Q: The target is a bacterial dinitrogenase iron-molybdenum cofactor biosynthesis protein: MKVAIPINRPREGGDYRVSSHFGKAFGFLIVDTESGEKRFVENPRNSLKLTHGAGKLIAQLFEREGISAVLLKEIGRGAFKHLKERGIEIYLIPKEVKEADKVLKMFKERKLAILEAPNEEETH

The starting nanobody, numbered sequentially along its chain, is: QLQLVESGGGLVQAGGSLRLSCTASGSVYLQGWFRQGPGKEREFVAYINVDRGSPYYADSVKGRFTISRDNAKNTLYLQMNSLKSEDTAVYYCAARDEDSAGFSVWGKGTRVTVSS

A model of the two together, with the target as the first chain:
């Protein structure tokens, strides 16, 4: 299956760090969990210069890429709806976990809980 | 091949109720309902995660529709109450197995017509 992880800007040397944001993430790491193949995909928010409301475009991208699950820390109500409507399951990454490879290991070991509701922090 | 067979569509008066059924021929991970009204794009209605039993509903049907599953019969139900003319559509059962991306298996649909 293919999974997506929102990531910060990749560093030279190939380390992928989990973004705390979904809609505002720099981009997404797409991983085929059977082959281990990894691919970076830019967040369409950036190419379209959106300030908000990217959740539908990201969900459409994930549908085209064949994404089965998203592993993330936080997600807002709109993006949550767009993913769930497409049958994309959402798994919660523990706050202390920052490395994408550790997240993938935890997912494969079935140690991540499914997120059943949006969990965005309120902002002022 | 996984197959989905819908039943229970028909003609009903506004404010009425109808129950749809969908039987799966094999294991499913997610099972749900979509609908397509005349001249409209197909839209999400509801699904259930088979293992957890947790449902998810579109805003337009929340509080009026209830999705449930009989795991022994491998059958999904949609109880539709307080029906409106806007609910007139072909209702499609859809499923995702664990290895698929999104809803990859579709039934042929069952027609629901809500008359005023």
């Amino acid at each position: 299956m293919k999974v997506a992880i929102p990531i910060n800007r990749p560093r030279e040397g190939g380390d992928y760090r989990v973004s705390s944001h979904f809609g505002k993430a720099f981009g997404f790491l797409i991983v085929d969990t059977e082959s281990g193949e990894k691919r970076f995909v830019e967040n369409p928010r950036n190419s379209l210069k959106l300030t908000h409301g990217a959740g539908k475009l990201i969900a459409q991208l994930f549908e085209r890429e064949g994404i089965s699950a998203v592993l993330l820390k936080e997600i807002g109500r709109g993006a949550f709806k767009h993913l769930k409507e497409r049958g994309i399951e959402i798994y919660l990454i523990p706050k202390e976990v920052k490395e994408a490879d550790k997240v993938l290991k935890m997912f494969k070991e079935r140690k991540l809980a499914i997120l059943e509701a949006p969990n965005e922090e309120e902002t002022h | 091949q996984l197959q989905l067979v819908e039943s229970g569509g028909g003609l009903v008066q506004a404010g009425g109720s109808l129950r749809l059924s969908c039987t799966a021929s094999g294991s499913v991970y997610l099972q749900g309902w979509f609908r397509q009204g005349p001249g409209k794009e197909r839209e999400f209605v509801a699904y259930i995660n088979v293992d957890r039993g947790s449902p998810y509903y579109a805003d337009s049907v929340k509080g009026r529709f209830t999705i449930s599953r009989d795991n022994a019969k491998n059958t999904l139900y949609l109880q539709m109450n307080s029906l409106k003319s806007e609910d007139t559509a072909v209702y499609y059962c859809a499923a995702r197995d664990e290895d698929s991306a999104g809803f990859s298996v579709w039934g042929k649909g069952t027609r629901v017509t809500v008359s005023s």

A: All structures here are computed, not measured, as is each verdict on whether binding rises, falls or holds.

Q: The binder's Y47 hydrogen-bonds to the target's K84 and rests against it. What does Y47D do?

A: Predicted binding is far weaker. The model cannot place the variant reliably. Although aspartate could pair with lysine, it probably lacks the reach and broad surface of tyrosine.

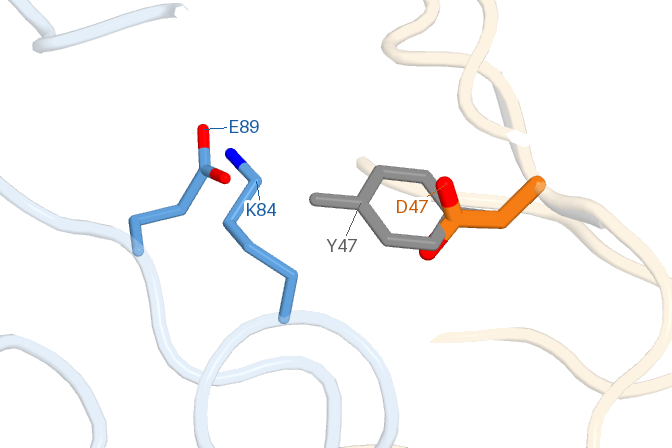
Y47D overlaid on the earlier pose, with the old side chain gray, the new one orange, and target residues K84 and E89 blue. Only one of the repeated predictions is pictured each time, with dashes for its possible hydrogen bonds; only those that persist from model to model count as bonds in the text.

Q: The binder's R52 lies against the target's I114. How does R52W fare?

A: This variant is much less likely to bind, by the model, and has no dependable pose. Tryptophan might seem a good partner for isoleucine, but its rigid ring may not fit where a flexible arginine does.

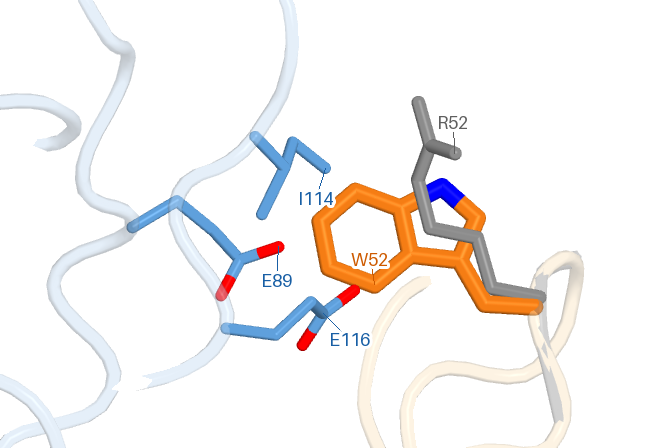
R52W overlaid on the earlier pose, near target E89, I114 and E116.

Q: What about P55T, at a binder position with no consistent target contact?

A: Predicted binding is stronger, making this the best design so far. Threonine has no lasting contact either, so the contacts do not explain the gain.

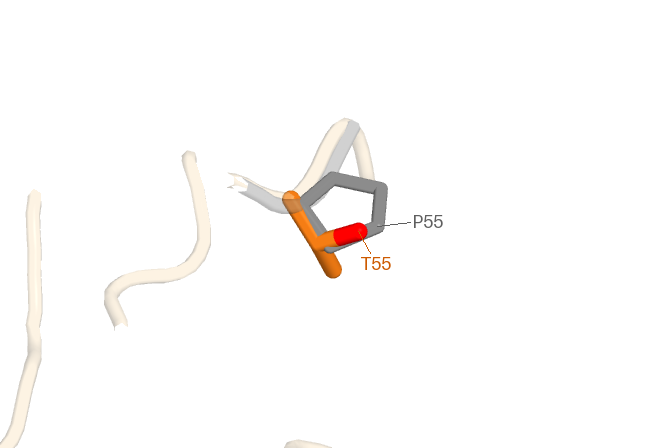
P55T, with no target residue close enough to draw.

Q: The binder's G102 grazes the target's I67, R86 and G87. What happens with G102F?

A: The model rates it far less likely to bind. No convincing complex emerges, perhaps because the ring crowds the interface or the loop needs glycine's backbone freedom.

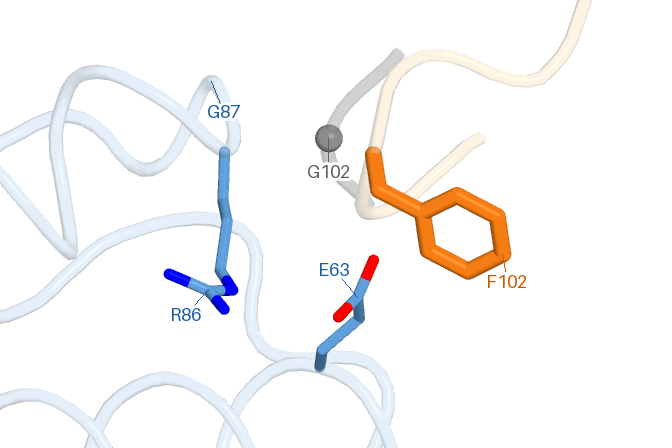
G102F beside target E63, R86 and G87.

Q: The binder's L30 sits against target G87, and its S100 makes a backbone hydrogen bond to target S68. What do L30F and S100G do together?

A: They leave predicted binding much weaker. F30 touches the target's G87 and E89, while G100 only brushes S68. Either the larger ring or a loosened loop could be responsible, since neither substitution is tried alone.

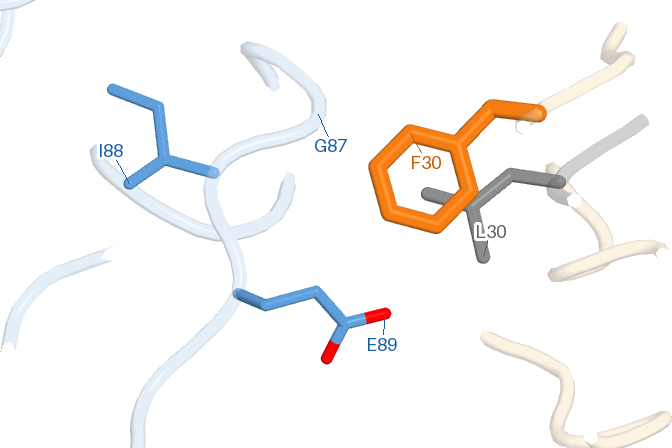
L30F beside target G87, I88 and E89.

Q: The binder's R96 hydrogen-bonds to the target backbone at S68 and G87, and leans on S68. How does R96Y compare?

A: Binding becomes far less likely, by the model, which finds no reliable placement. Arginine can donate hydrogen bonds to several backbone carbonyls at once, a bridge tyrosine probably cannot reproduce.

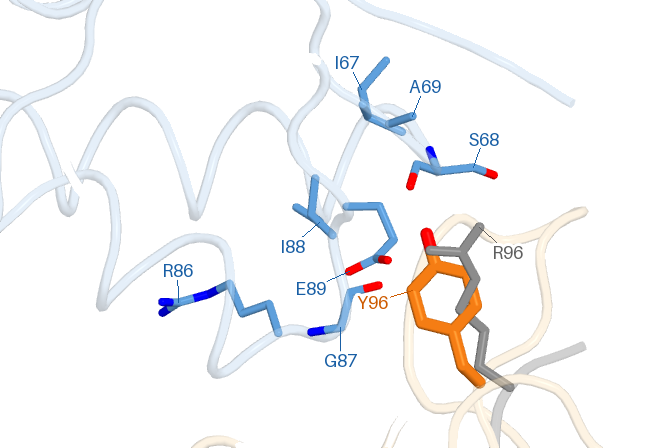
R96Y overlaid on the earlier pose, near target residues including S68 and G87.

Q: The binder's R52 meets target I114, and its D99 lightly touches target M1 and S68. What comes of R52G with D99E?

A: Predicted binding is much weaker, and the pose is uncertain. Losing the arginine is a plausible cause, given R52W, but D99E may also contribute.

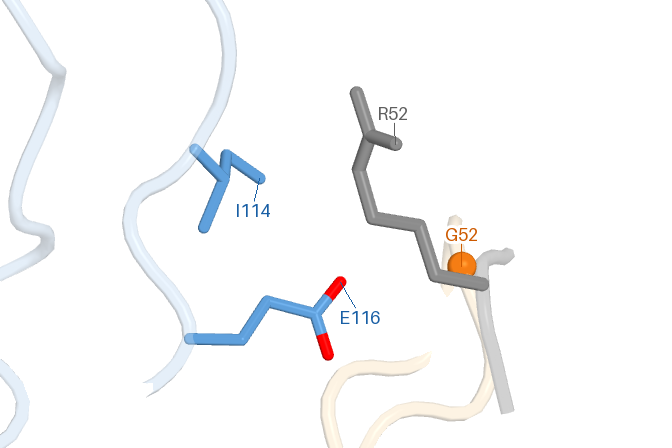
R52G beside target I114 and E116.

Q: The binder's F103 lies across the target's R86 and G87. What does F103S change?

A: It makes the design far less likely to bind, by the model. No trustworthy pose remains, suggesting that a small polar side chain cannot replace the ring covering this end of a target helix.

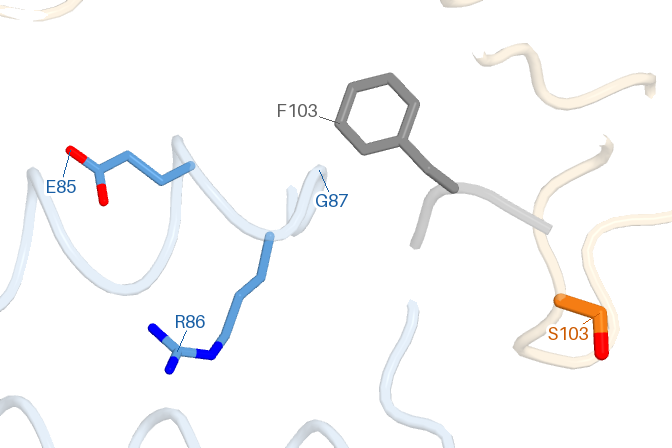
F103S overlaid on the earlier pose, near target E85, R86 and G87.

Q: Back at the binder's G102, which skims target I67, R86 and G87, how does G102Q do?

A: Predicted binding is weaker. Glutamine touches the target's E63 and hydrogen-bonds to its backbone, but the binder's Y29 loses its hydrogen bond to target E89. Together with G102F, this suggests that a side chain here disturbs how the binder sits.

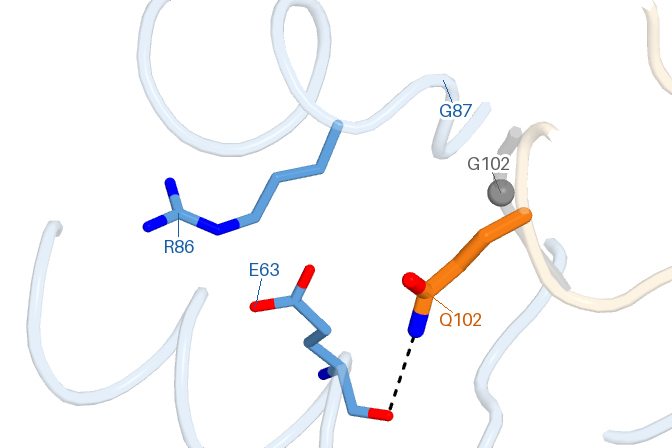
G102Q beside target E63, R86 and G87.

Q: The binder's N49 hydrogen-bonds to target E89 in the starting design, but hardly reaches it in the best design so far. What about N49R?

A: By the model, this variant is more likely to bind, and it is carried forward. R49 forms a salt bridge with E89 and rests on target I114, which the binder's R52 stops touching. A longer, positive side chain appears to suit this acidic spot on a target strand.

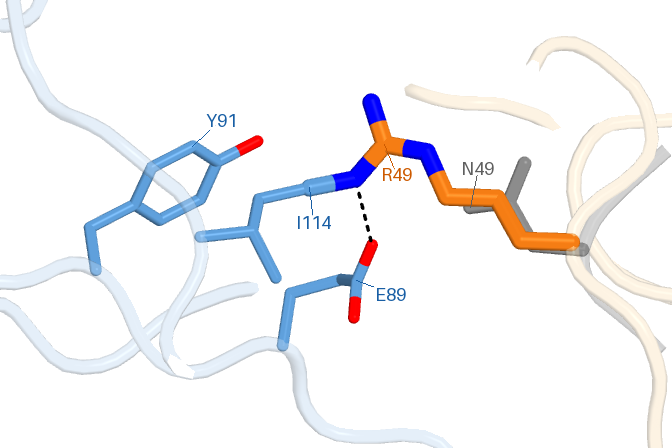
N49R beside target E89, Y91 and I114.

Q: The binder's Y29 presses against that same E89 and hydrogen-bonds to it. What follows from Y29I?

A: Predicted binding weakens. Isoleucine keeps no regular target contact. The binder also loses a salt bridge from E98 to target R110, and backbone hydrogen bonds from D99 and S100 to target S68. The tyrosine may therefore help position the neighboring loop against the target.

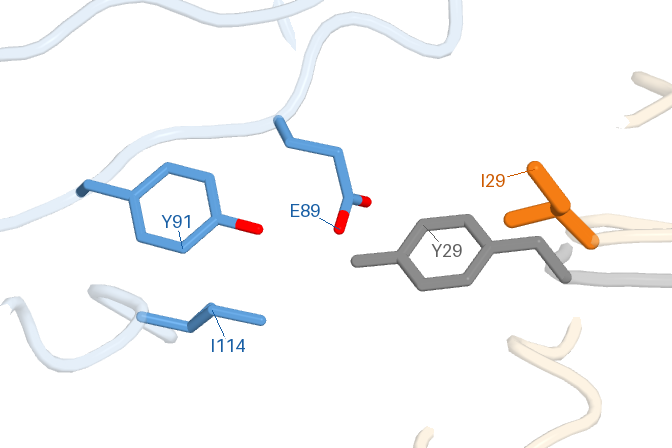
Y29I beside target E89, Y91 and I114.

Q: The binder's D97 has no persistent target contact, while S100 has its backbone hydrogen bond to target S68. How do D97G and S100D fare together?

A: The pair gives stronger predicted binding and joins P55T and N49R in the best design so far. G97 makes no stable contact and D100 keeps the backbone bond, so these contacts offer no explanation. Loop shape or charge placement may matter, but neither substitution can be credited alone.

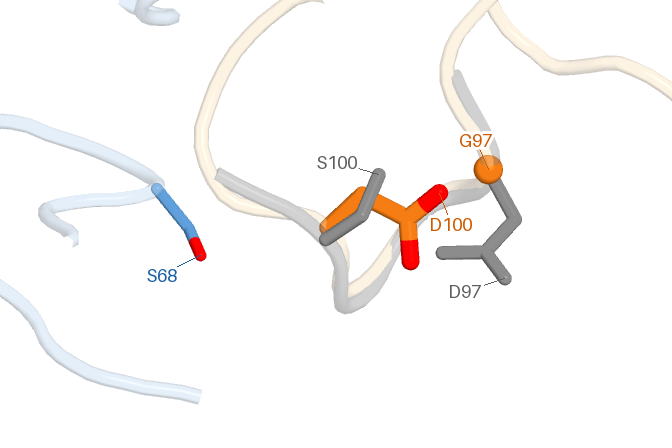
D97G and S100D, with target S68.

Q: What if the binder's F103, resting on target R86 and G87, undergoes F103R?

A: The variant is much less likely to bind, by the model, with no well-defined complex. Arginine may be repelled by R86, though the loss of the ring would account for both this result and F103S.

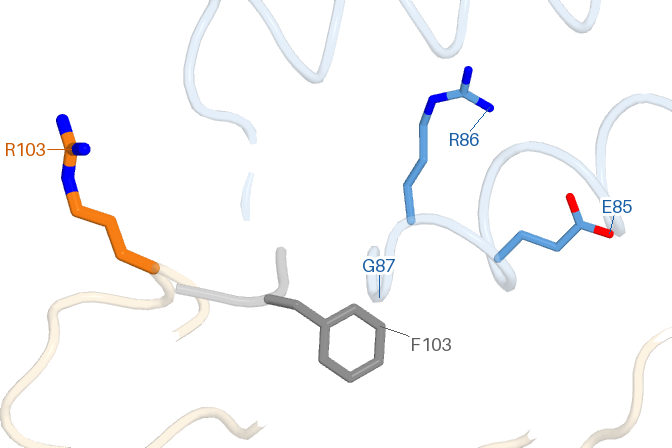
F103R overlaid on the earlier pose, near target E85, R86 and G87.

Q: The binder's V28 has no sustained contact with the target. What is the effect of V28T?

A: Predicted binding is about the same, and the substitution is not kept. Threonine is similar in size and also stays off the target. The binder's R49 comes near the like-charged target K84, apparently at little cost.

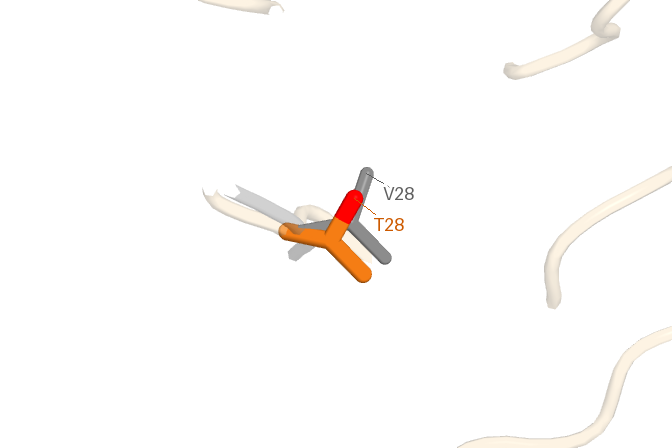
V28T, with no target residue near enough to show.

Q: The binder's Y56 nestles against F80 and K84 on a target helix. How does Y56T turn out?

A: Far weaker binding is predicted. Threonine only grazes K84 and no longer meets F80, probably because it is too short to cover the helix surface as the ring does.

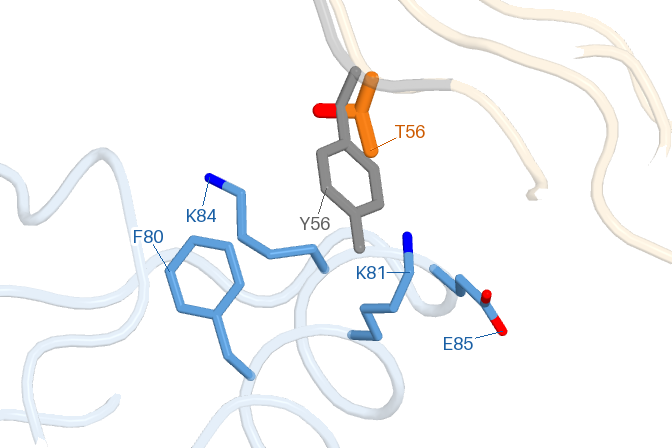
Y56T beside target F80, K81, K84 and E85.

Q: The binder's D99 now sits against target M1 and makes a backbone hydrogen bond to target S68. What does D99K do?

A: It leaves predicted binding essentially unchanged, so D99 stays. Lysine keeps both contacts and adds a salt bridge to target E34, while the binder's R49 loses one to target E116. The gain and loss may cancel.

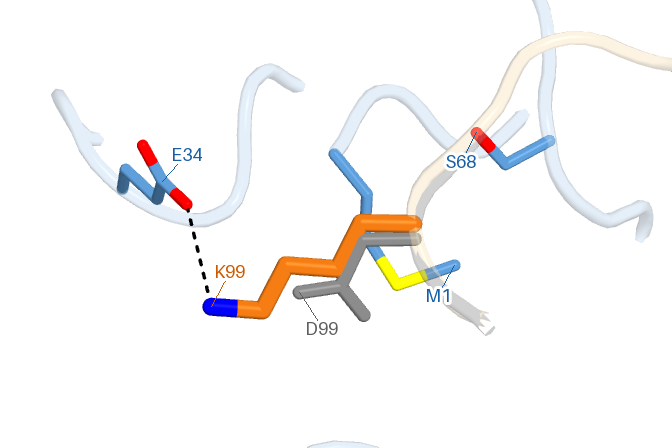
D99K beside target M1, E34 and S68.

Q: In the best design so far, the binder's F103 still covers target R86 and G87. How does F103S fare in this setting?

A: Again the model finds it far less likely to bind and cannot settle on a pose. The substitutions adopted since do not seem to compensate for the missing ring.

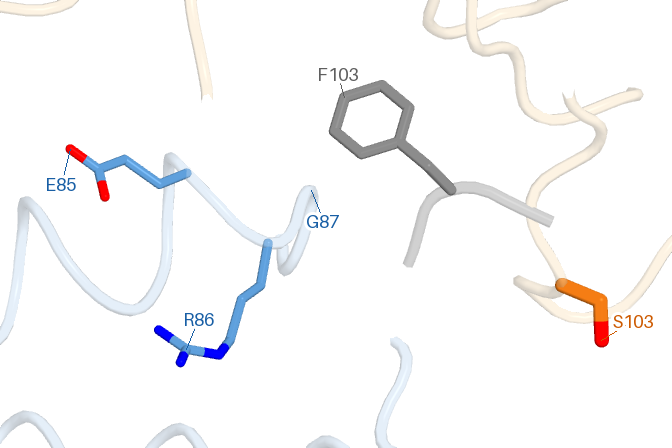
F103S overlaid on the earlier pose, with target E85, R86 and G87.

Q: The binder's R49 forms salt bridges with the target's E89 and E116. What happens with R49S?

A: Predicted binding is much weaker, with no credible placement. Serine is short and neutral, so it presumably sacrifices both bridges.

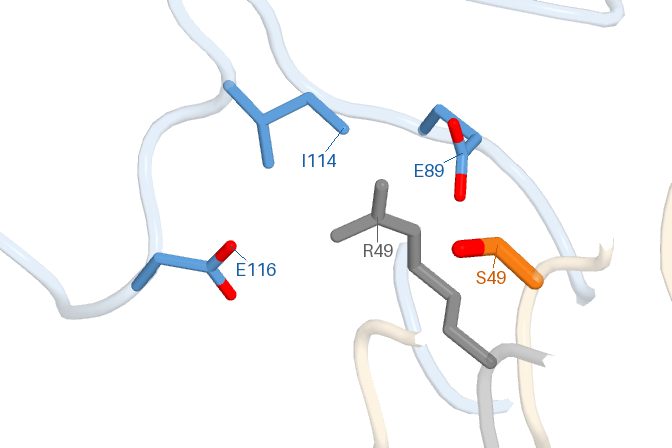
R49S beside target E89, I114 and E116.

Q: And R49Y, replacing that same partner of target E89 and E116?

A: This variant is also far less likely to bind, by the model, and its pose is unresolved. Bulk alone seems insufficient: comparing asparagine, serine and tyrosine with arginine points to the value of positive charge with long reach.

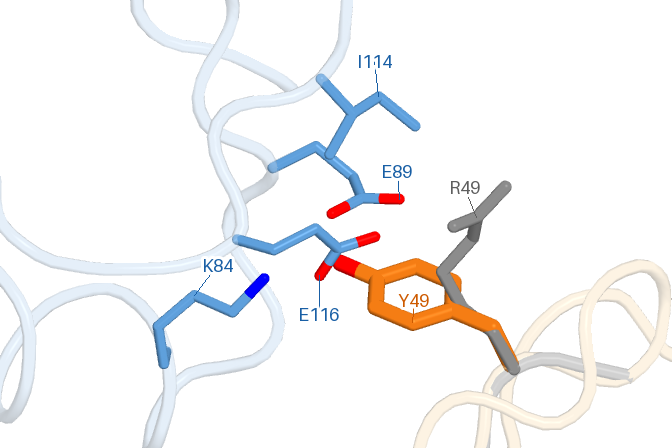
R49Y overlaid on the earlier pose, near target K84, E89, I114 and E116.

Q: Which design is best overall?

A: The one carrying N49R, P55T, D97G and S100D. Its predicted binding is far stronger than the starting design's, and its interface is modelled with confidence. Its sequence is: QLQLVESGGGLVQAGGSLRLSCTASGSVYLQGWFRQGPGKEREFVAYIRVDRGSTYYADSVKGRFTISRDNAKNTLYLQMNSLKSEDTAVYYCAARGEDDAGFSVWGKGTRVTVSS

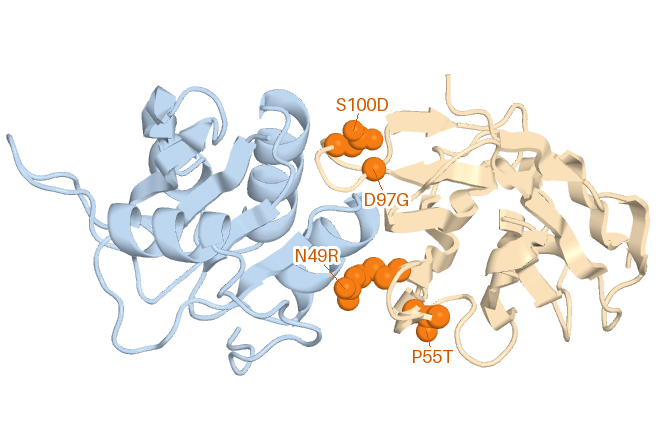
The whole final complex, with the target pale blue, the binder pale orange, and side chains that differ from the start as orange spheres.

Q: What does this target want from a binder?

A: The predictions favor aromatic binder residues along the target's helix and the loop after it: Y47 on K84, Y56 on F80 and K84, and F103 over R86 and G87. They also favor arginine at binder position 49, pairing with target E89 and E116, and at 96, bridging the target backbone at S68 and G87. The binder's Y29 adds a hydrogen bond to target E89, and its E98 pairs with target R110.

Binder positions 99 and 100 hold target S68 through backbone hydrogen bonds and accept some side-chain variation. The model prefers threonine at binder position 55, and G97 together with D100, for reasons the contacts leave open. Keeping the binder's L30 and R52 looks prudent, though the evidence for L30 comes only from a paired substitution.

The predictions argue against replacing the interface aromatics with small or charged residues, giving up the arginines at binder positions 49 and 96, or putting a large side chain at binder G102, even one that makes a new contact.